Interface mutations in a minibinder against a DUF3081 domain-containing protein

The target was a DUF3081 domain-containing protein from Gammaproteobacteria.

Target sequence: MEKEHKIDVKQALRVFDKATREGEKRDDGWHYRGLTCSTDFDGYTVFISDGRAQLTVFFHNKYTVDYGNPLELQEFVDLLAKIDRADS

Starting binder sequence: MKIIITKSELRRIFGRIMRKKMYDFIRENPDILSDDDRLFIIVTFEANFDRRFEAFLEFLKKNGSGIEAIPD

Modelled complex:
Amino acid sequence: MEKEHKIDVKQALRVFDKATREGEKRDDGWHYRGLTCSTDFDGYTVFISDGRAQLTVFFHNKYTVDYGNPLELQEFVDLLAKIDRADS
Amino acid sequence: MKIIITKSELRRIFGRIMRKKMYDFIRENPDILSDDDRLFIIVTFEANFDRRFEAFLEFLKKNGSGIEAIPD
Repeated sequence: MEKEHKIDVKQALRVFDKATREGEKRDDGWHYRGLTCSTDFDGYTVFISDGRAQLTVFFHNKYTVDYGNPLELQEFVDLLAKIDRADS
Repeated sequence: MKIIITKSELRRIFGRIMRKKMYDFIRENPDILSDDDRLFIIVTFEANFDRRFEAFLEFLKKNGSGIEAIPD
């Protein structure tokens, strides 16, 4: 289950906030430090991807994550943590 | 009577009103909104702000509001 892979939702949302504030807005979302970040049409769902893993965040701390293998997930989690720790 | 306002000033007023409504909702509901819920609401609000402002401008234009937004 993807939920057992310890996505820190608060961290992901902090990273999303940075991406929408500092990132480059393109047709498919905000591009920031290797991430593409967007919302659905209504703004009730958050999408964060590094091109290999894709995190989908819903209201009330719910999420799914899709990835090809455990290394891709680990690299994605590490990237979120790196961006969260970075000062801009 | 028609009210003439720059797009920038209308955006500022719209933003002030909408942010106040958002923060009031968050403040008034501490028992049902977690810290993660509040963060979600805020970051998605800001991510969609410009799209919603443009929708608001189209609404004003379509409905003969008496407000005309002009370029800066």

All structures and binding outcomes below were predicted, not measured.

In round 1, introducing L39Y+R52K into the binder's second helix greatly improved predicted binding. Leu39 had touched only target Leu13, whereas the larger Tyr39 also reached target Lys10 and Arg14 and hydrogen-bonded to Asp17. Binder Arg52 had bonded to the backbone of target Asp42; Lys52 formed a salt bridge with that residue and lay against target Phe41. Either mutation could have supplied the gain, and the pair became the running best.

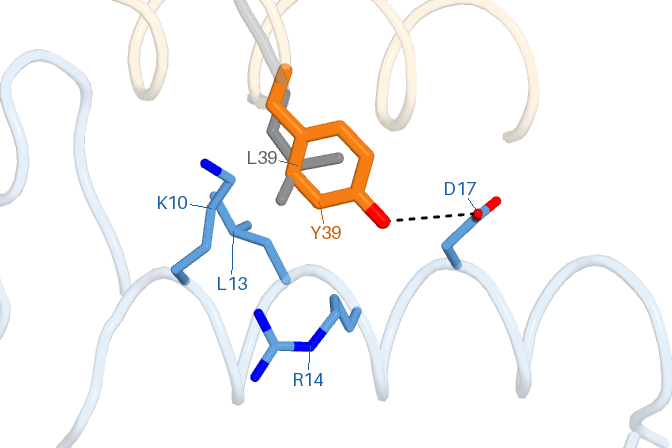
Binder mutation L39Y, with the old side chain in gray, the new one in orange, and target Lys10, Leu13, Arg14 and Asp17 in blue. Here and below, any dashes link polar atoms that lie close in one sampled model; the text counts only contacts that most of the models share.

In round 2, adding D37N+A47E weakened modelled binding sharply, leaving no reliable pose. Binder Asp37 had hydrogen-bonded to target His60, and binder Ala47 had nestled against target Phe16, Thr20 and Trp30. A long, charged glutamate probably suited that largely aromatic patch poorly.

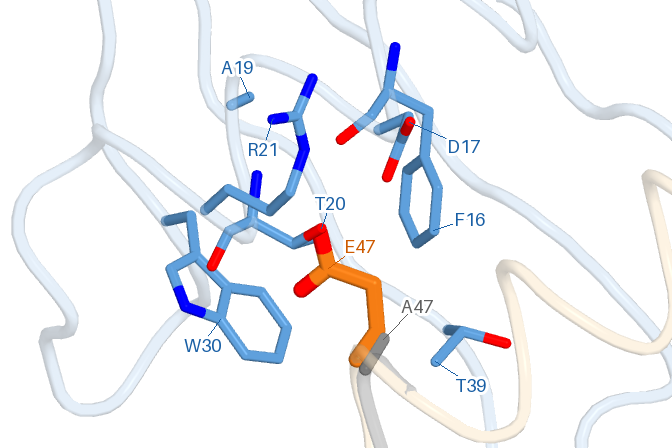
A47E laid onto the earlier pose, near target Phe16, Thr20 and Trp30.

The T44H+K52E variant of round 3 was severely impaired in predicted binding and could not be placed with confidence. Histidine may have been too bulky where binder Thr44 bonded to the backbone of target Gly43, and glutamate may have repelled target Asp42, the former partner of binder Lys52.

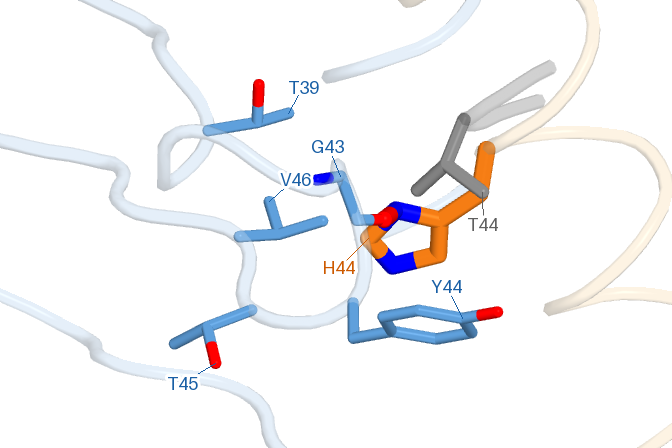
T44H beside target Thr39, Gly43 and Tyr44.

When introduced in round 4, Y39L+K52I greatly impaired predicted binding. The new contacts were uncertain, but leucine lacked the hydroxyl that binder Tyr39 offered target Asp17, and isoleucine lacked the charge that binder Lys52 offered target Asp42.

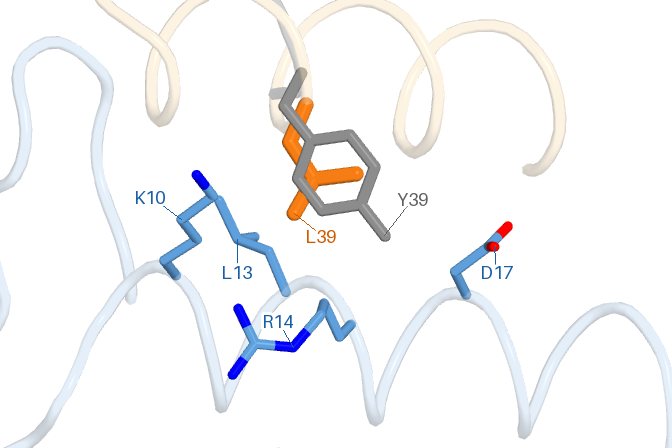
Y39L with target Lys10, Leu13, Arg14 and Asp17.

With F40M+A47I in round 5, computed binding fell steeply and no dependable complex emerged. Binder Phe40 had occupied a hydrophobic pocket whose lining included target Leu13, Val46, Val57, Phe58 and Phe59. Flexible methionine may have filled it less well, while isoleucine may have crowded target Phe16 and Trp30 where binder Ala47 had fitted.

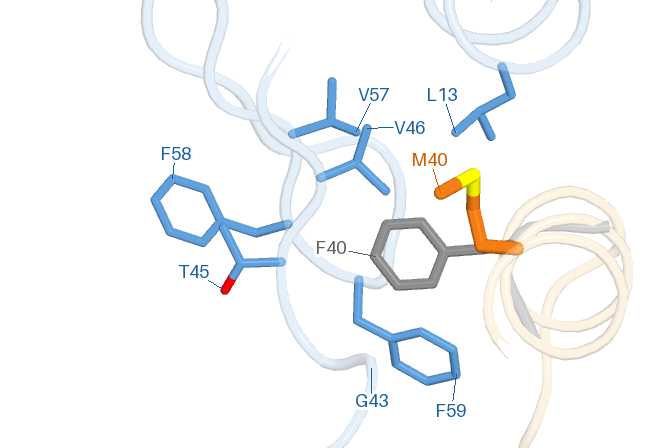
F40M superimposed on the earlier pose, among target Leu13, Val46, Val57 and Phe59.

In round 6, the D36A+K52L variant was predicted to bind far more weakly, in an uncertain orientation. Binder Asp36 had formed a salt bridge with target Lys10 and a hydrogen bond with target Asn61, while binder Lys52 had paired with target Asp42. Neither nonpolar side chain could offer such interactions.

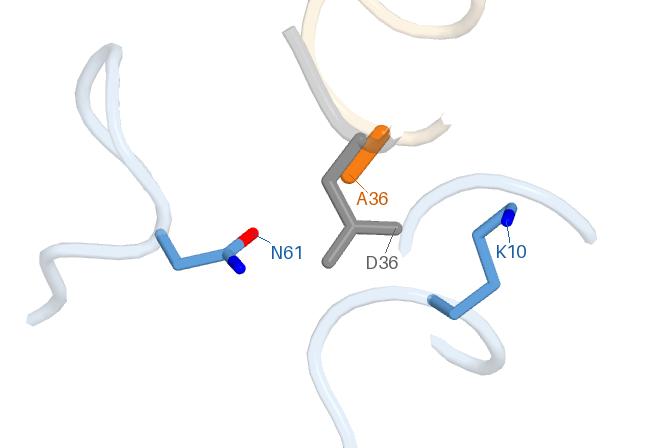
D36A laid onto the earlier pose, beside target Lys10 and Asn61.

Introducing D36E+D37F in round 7 greatly impaired modelled binding. Binder Glu36 still touched target Lys10 but lost the salt bridge and the bond to target Asn61. Binder Phe37 kept contact with target Phe59 but gave up the bonds to His60. Nonpolar contact apparently could not replace hydrogen bonding to this target loop.

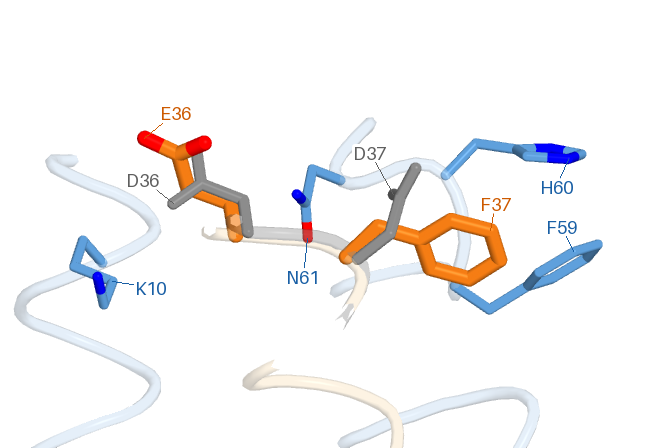
D36E+D37F with target Lys10, Phe59, His60 and Asn61.

Once A47L+K52N was added in round 8, predicted binding dropped sharply, with no trustworthy pose. Leucine may have overfilled the space that binder Ala47 occupied against target Phe16 and Trp30. The shorter, neutral binder Asn52 may also have fallen short of target Phe41 and Asp42.

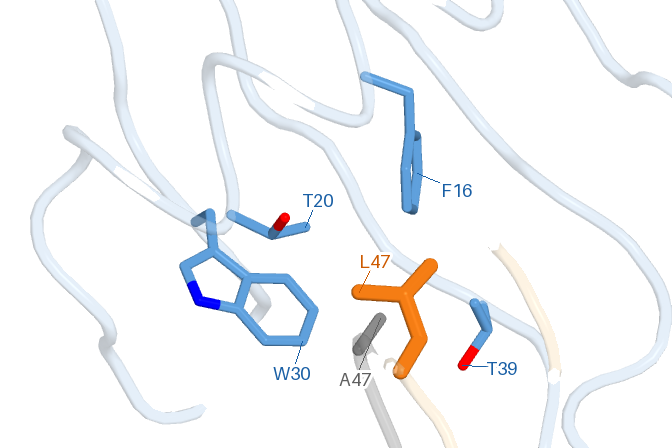
A47L near target Phe16, Thr20, Trp30 and Thr39.

The D36S+D37L variant of round 9 was much worse in computed binding, and its placement was unresolved. Serine could not reproduce the salt bridge from binder Asp36 to target Lys10, nor leucine the hydrogen bonds from binder Asp37 to target His60.

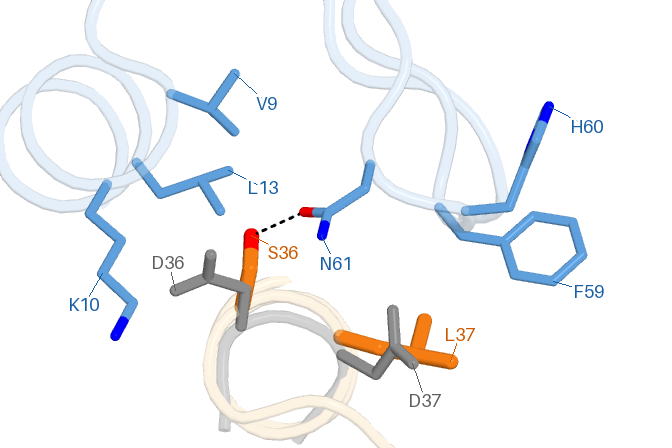
D36S+D37L with target Lys10, Phe59, His60 and Asn61.

When introduced in round 10, D36N+I41Y improved predicted binding. Binder Asn36 kept the hydrogen bond to target Asn61 and rested against target Lys10 without a salt bridge. Binder Tyr41 only grazed target Phe59, which the isoleucine had contacted, and binder Lys52 lost its salt bridge to target Asp42. These contacts did not explain the gain. Both mutations were carried forward into the running best.

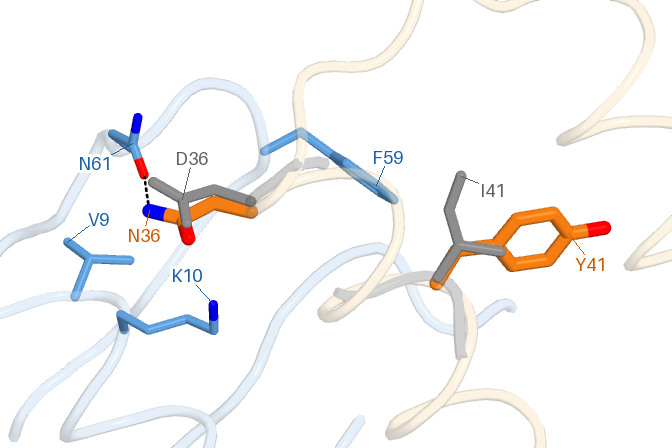
D36N+I41Y with target Val9, Lys10, Phe59 and Asn61.

With F40Y+R51M in round 11, modelled binding weakened greatly and the binder had no well-defined position. The hydroxyl added to binder Phe40 was perhaps hard to bury in the hydrophobic pocket. Methionine also lacked the polar tip of binder Arg51, which had bonded to the backbone of target Thr39.

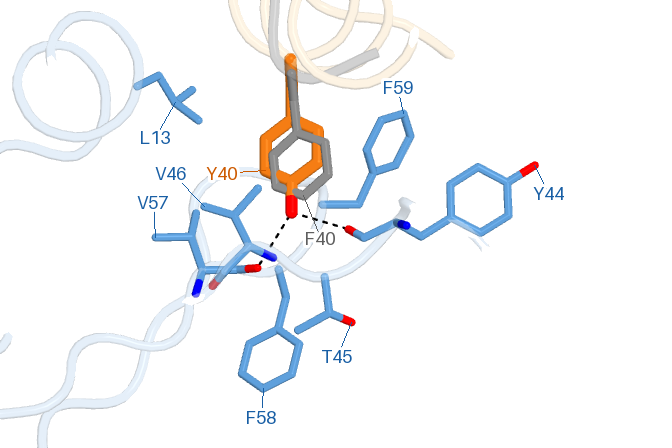
F40Y among target Leu13, Val46, Val57, Phe58 and Phe59.

In round 12, the D37S+N48V variant was strongly impaired in predicted binding. Binder Ser37 bonded to target Asn61 instead of His60. Binder Asn48 had hydrogen-bonded to the backbone of target Asp40 and Phe41, whereas valine merely brushed that loop. Binder Tyr39 also lost its bond to target Asp17, suggesting disruption at several points along the helix.

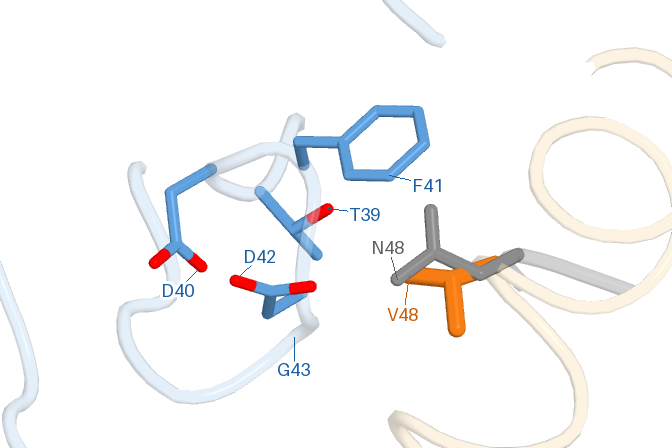
N48V beside target Thr39, Asp40, Phe41, Asp42 and Gly43.

Introducing Y39L+Y41V in round 13 had little effect on predicted binding, and the running best was retained. Binder Leu39 touched only target Leu13, giving up the wider contacts of tyrosine, while binder Val41 and Leu33 settled against target Phe59. The changes may have offset each other; in this combination, neither tyrosine appeared essential.

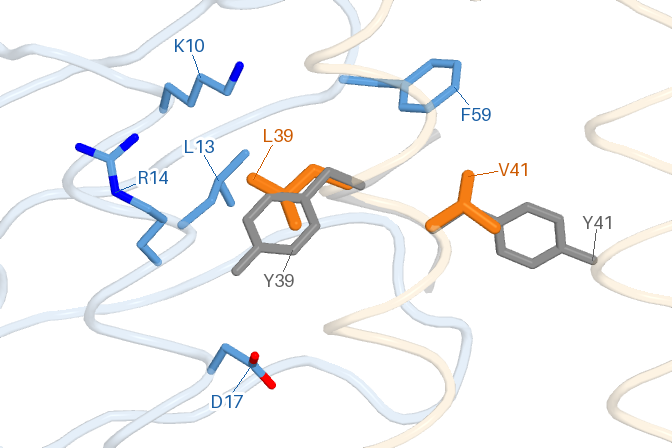
Y39L+Y41V with target Lys10, Leu13, Arg14, Asp17 and Phe59.

After Y39Q+F40S was added in round 14, computed binding declined steeply and no credible pose remained. The binder lost the Tyr39 ring that had lain along the target helix and the Phe40 ring that had filled the adjacent pocket. Small, polar serine probably could not occupy that space.

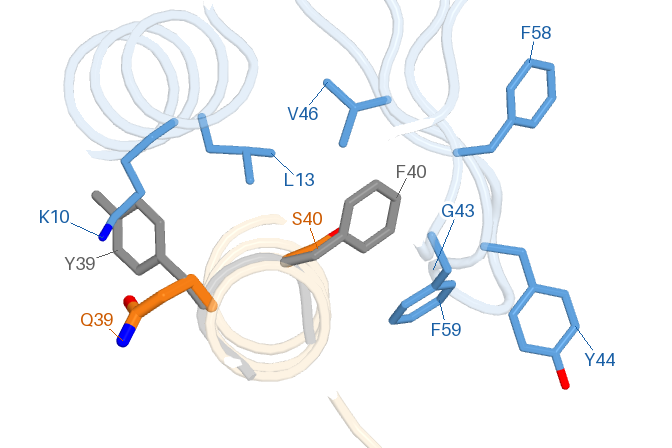
Y39Q+F40S superimposed on the earlier pose, near target Lys10, Leu13, Val46 and Phe59.

The F40V+R51G variant of round 15 was predicted to bind far worse. Of the pocket contacts made by binder Phe40, valine kept only target Leu13 and Phe59. Binder Gly51 scarcely reached target Phe41 and lacked the arginine's bond to target Thr39. Both truncations plausibly loosened the fit.

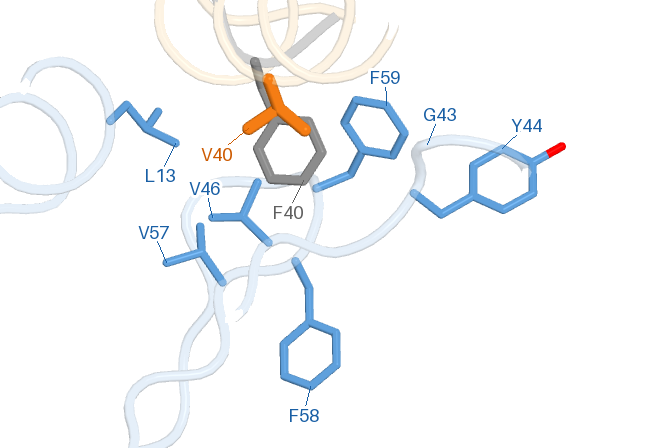
F40V among target Leu13, Val46, Val57 and Phe59.

When introduced in round 16, D37L+K52L severely impaired modelled binding and left the bound geometry in doubt. Binder Asp37 had bonded to target His60, and binder Lys52 to the backbone of target Phe41. Leucine side chains could not hydrogen-bond to either loop, which may explain the loss.

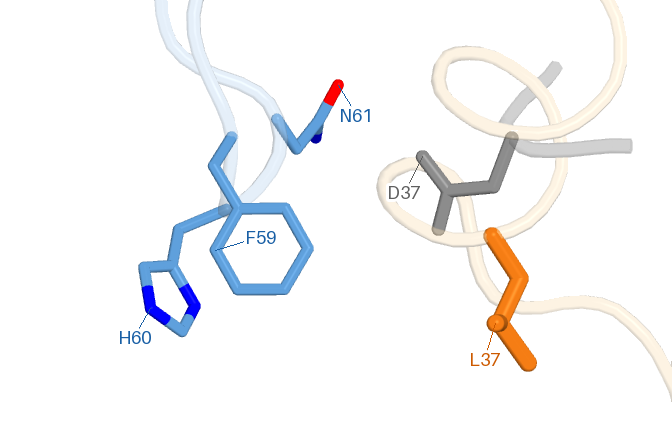
D37L beside target Phe59, His60 and Asn61.

With Y39R+T44K in round 17, predicted binding weakened greatly, and no firm contacts could be assigned. Replacing binder Tyr39 with arginine may have brought positive charge too near target Lys10 and Arg14. Lysine was perhaps too long where binder Thr44 had sat against target Gly43.

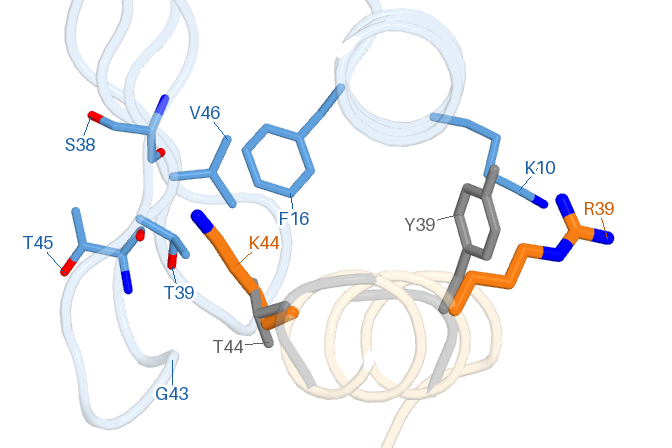
Y39R+T44K laid onto the earlier pose, near target Lys10, Phe16, Thr39 and Gly43.

In round 18, the Y39E+F40L variant was heavily impaired in computed binding. Binder Glu39 touched only target Leu13 and made no bond to the likewise acidic Asp17. Binder Leu40 stayed in the pocket but no longer reached target Tyr44, Thr45 or Val57. Hydrogen bonds from binder Asp37 and Asn48 also changed partners, suggesting a shifted helix.

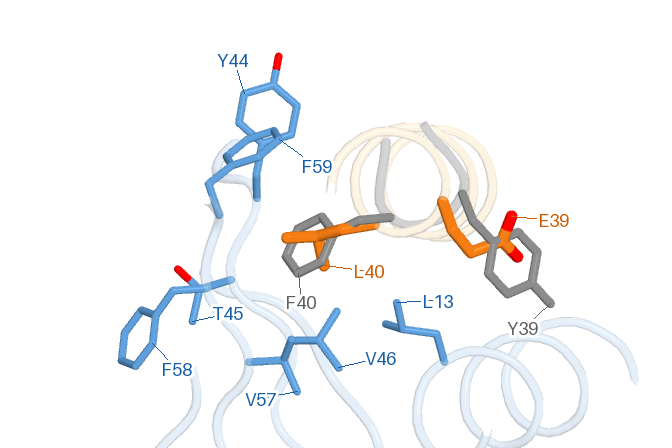
Y39E+F40L with target Leu13, Tyr44, Val46, Val57 and Phe59.

The best design overall came from round 10 and carried D36N+L39Y+I41Y+R52K. It was predicted to bind far better than the starting binder, through a confidently modelled interface.

Final binder sequence: MKIIITKSELRRIFGRIMRKKMYDFIRENPDILSDNDRYFYIVTFEANFDRKFEAFLEFLKKNGSGIEAIPD

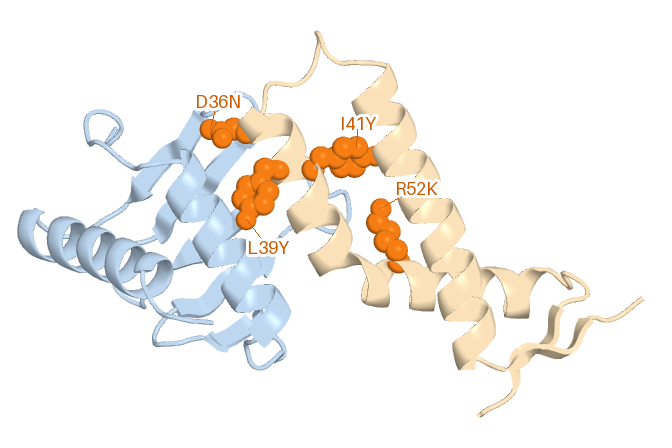
The final complex, with the target in pale blue, the binder in pale orange, and side chains that differ from the start as orange spheres.

The predictions favored a binder helix with a hydrophobic centre and polar flanks, although mutations came in pairs and individual preferences remained inferences. At the centre, binder Phe40 filled the pocket around target Leu13, Val46 and Phe59. Binder Val43 and the small Ala47 lay against target Phe16, and the compact binder Thr44 bonded to target Gly43. On one flank, binder Asn36 and Asp37 hydrogen-bonded to target Asn61 and His60. On the other, binder Asn48, Arg51 and Lys52 bonded to the target backbone from Thr39 to Phe41. Binder positions 39 and 41 were more permissive, accepting either two tyrosines or leucine with valine.

The predictions disfavored variants that replaced binder Phe40, even with tyrosine, leucine or methionine, as well as those that enlarged Thr44 or Ala47, replaced Asp37, or put a charge at position 39. They likewise disfavored variants with nonpolar residues at binder positions 36, 48, 51 or 52, or without a positive charge at position 52.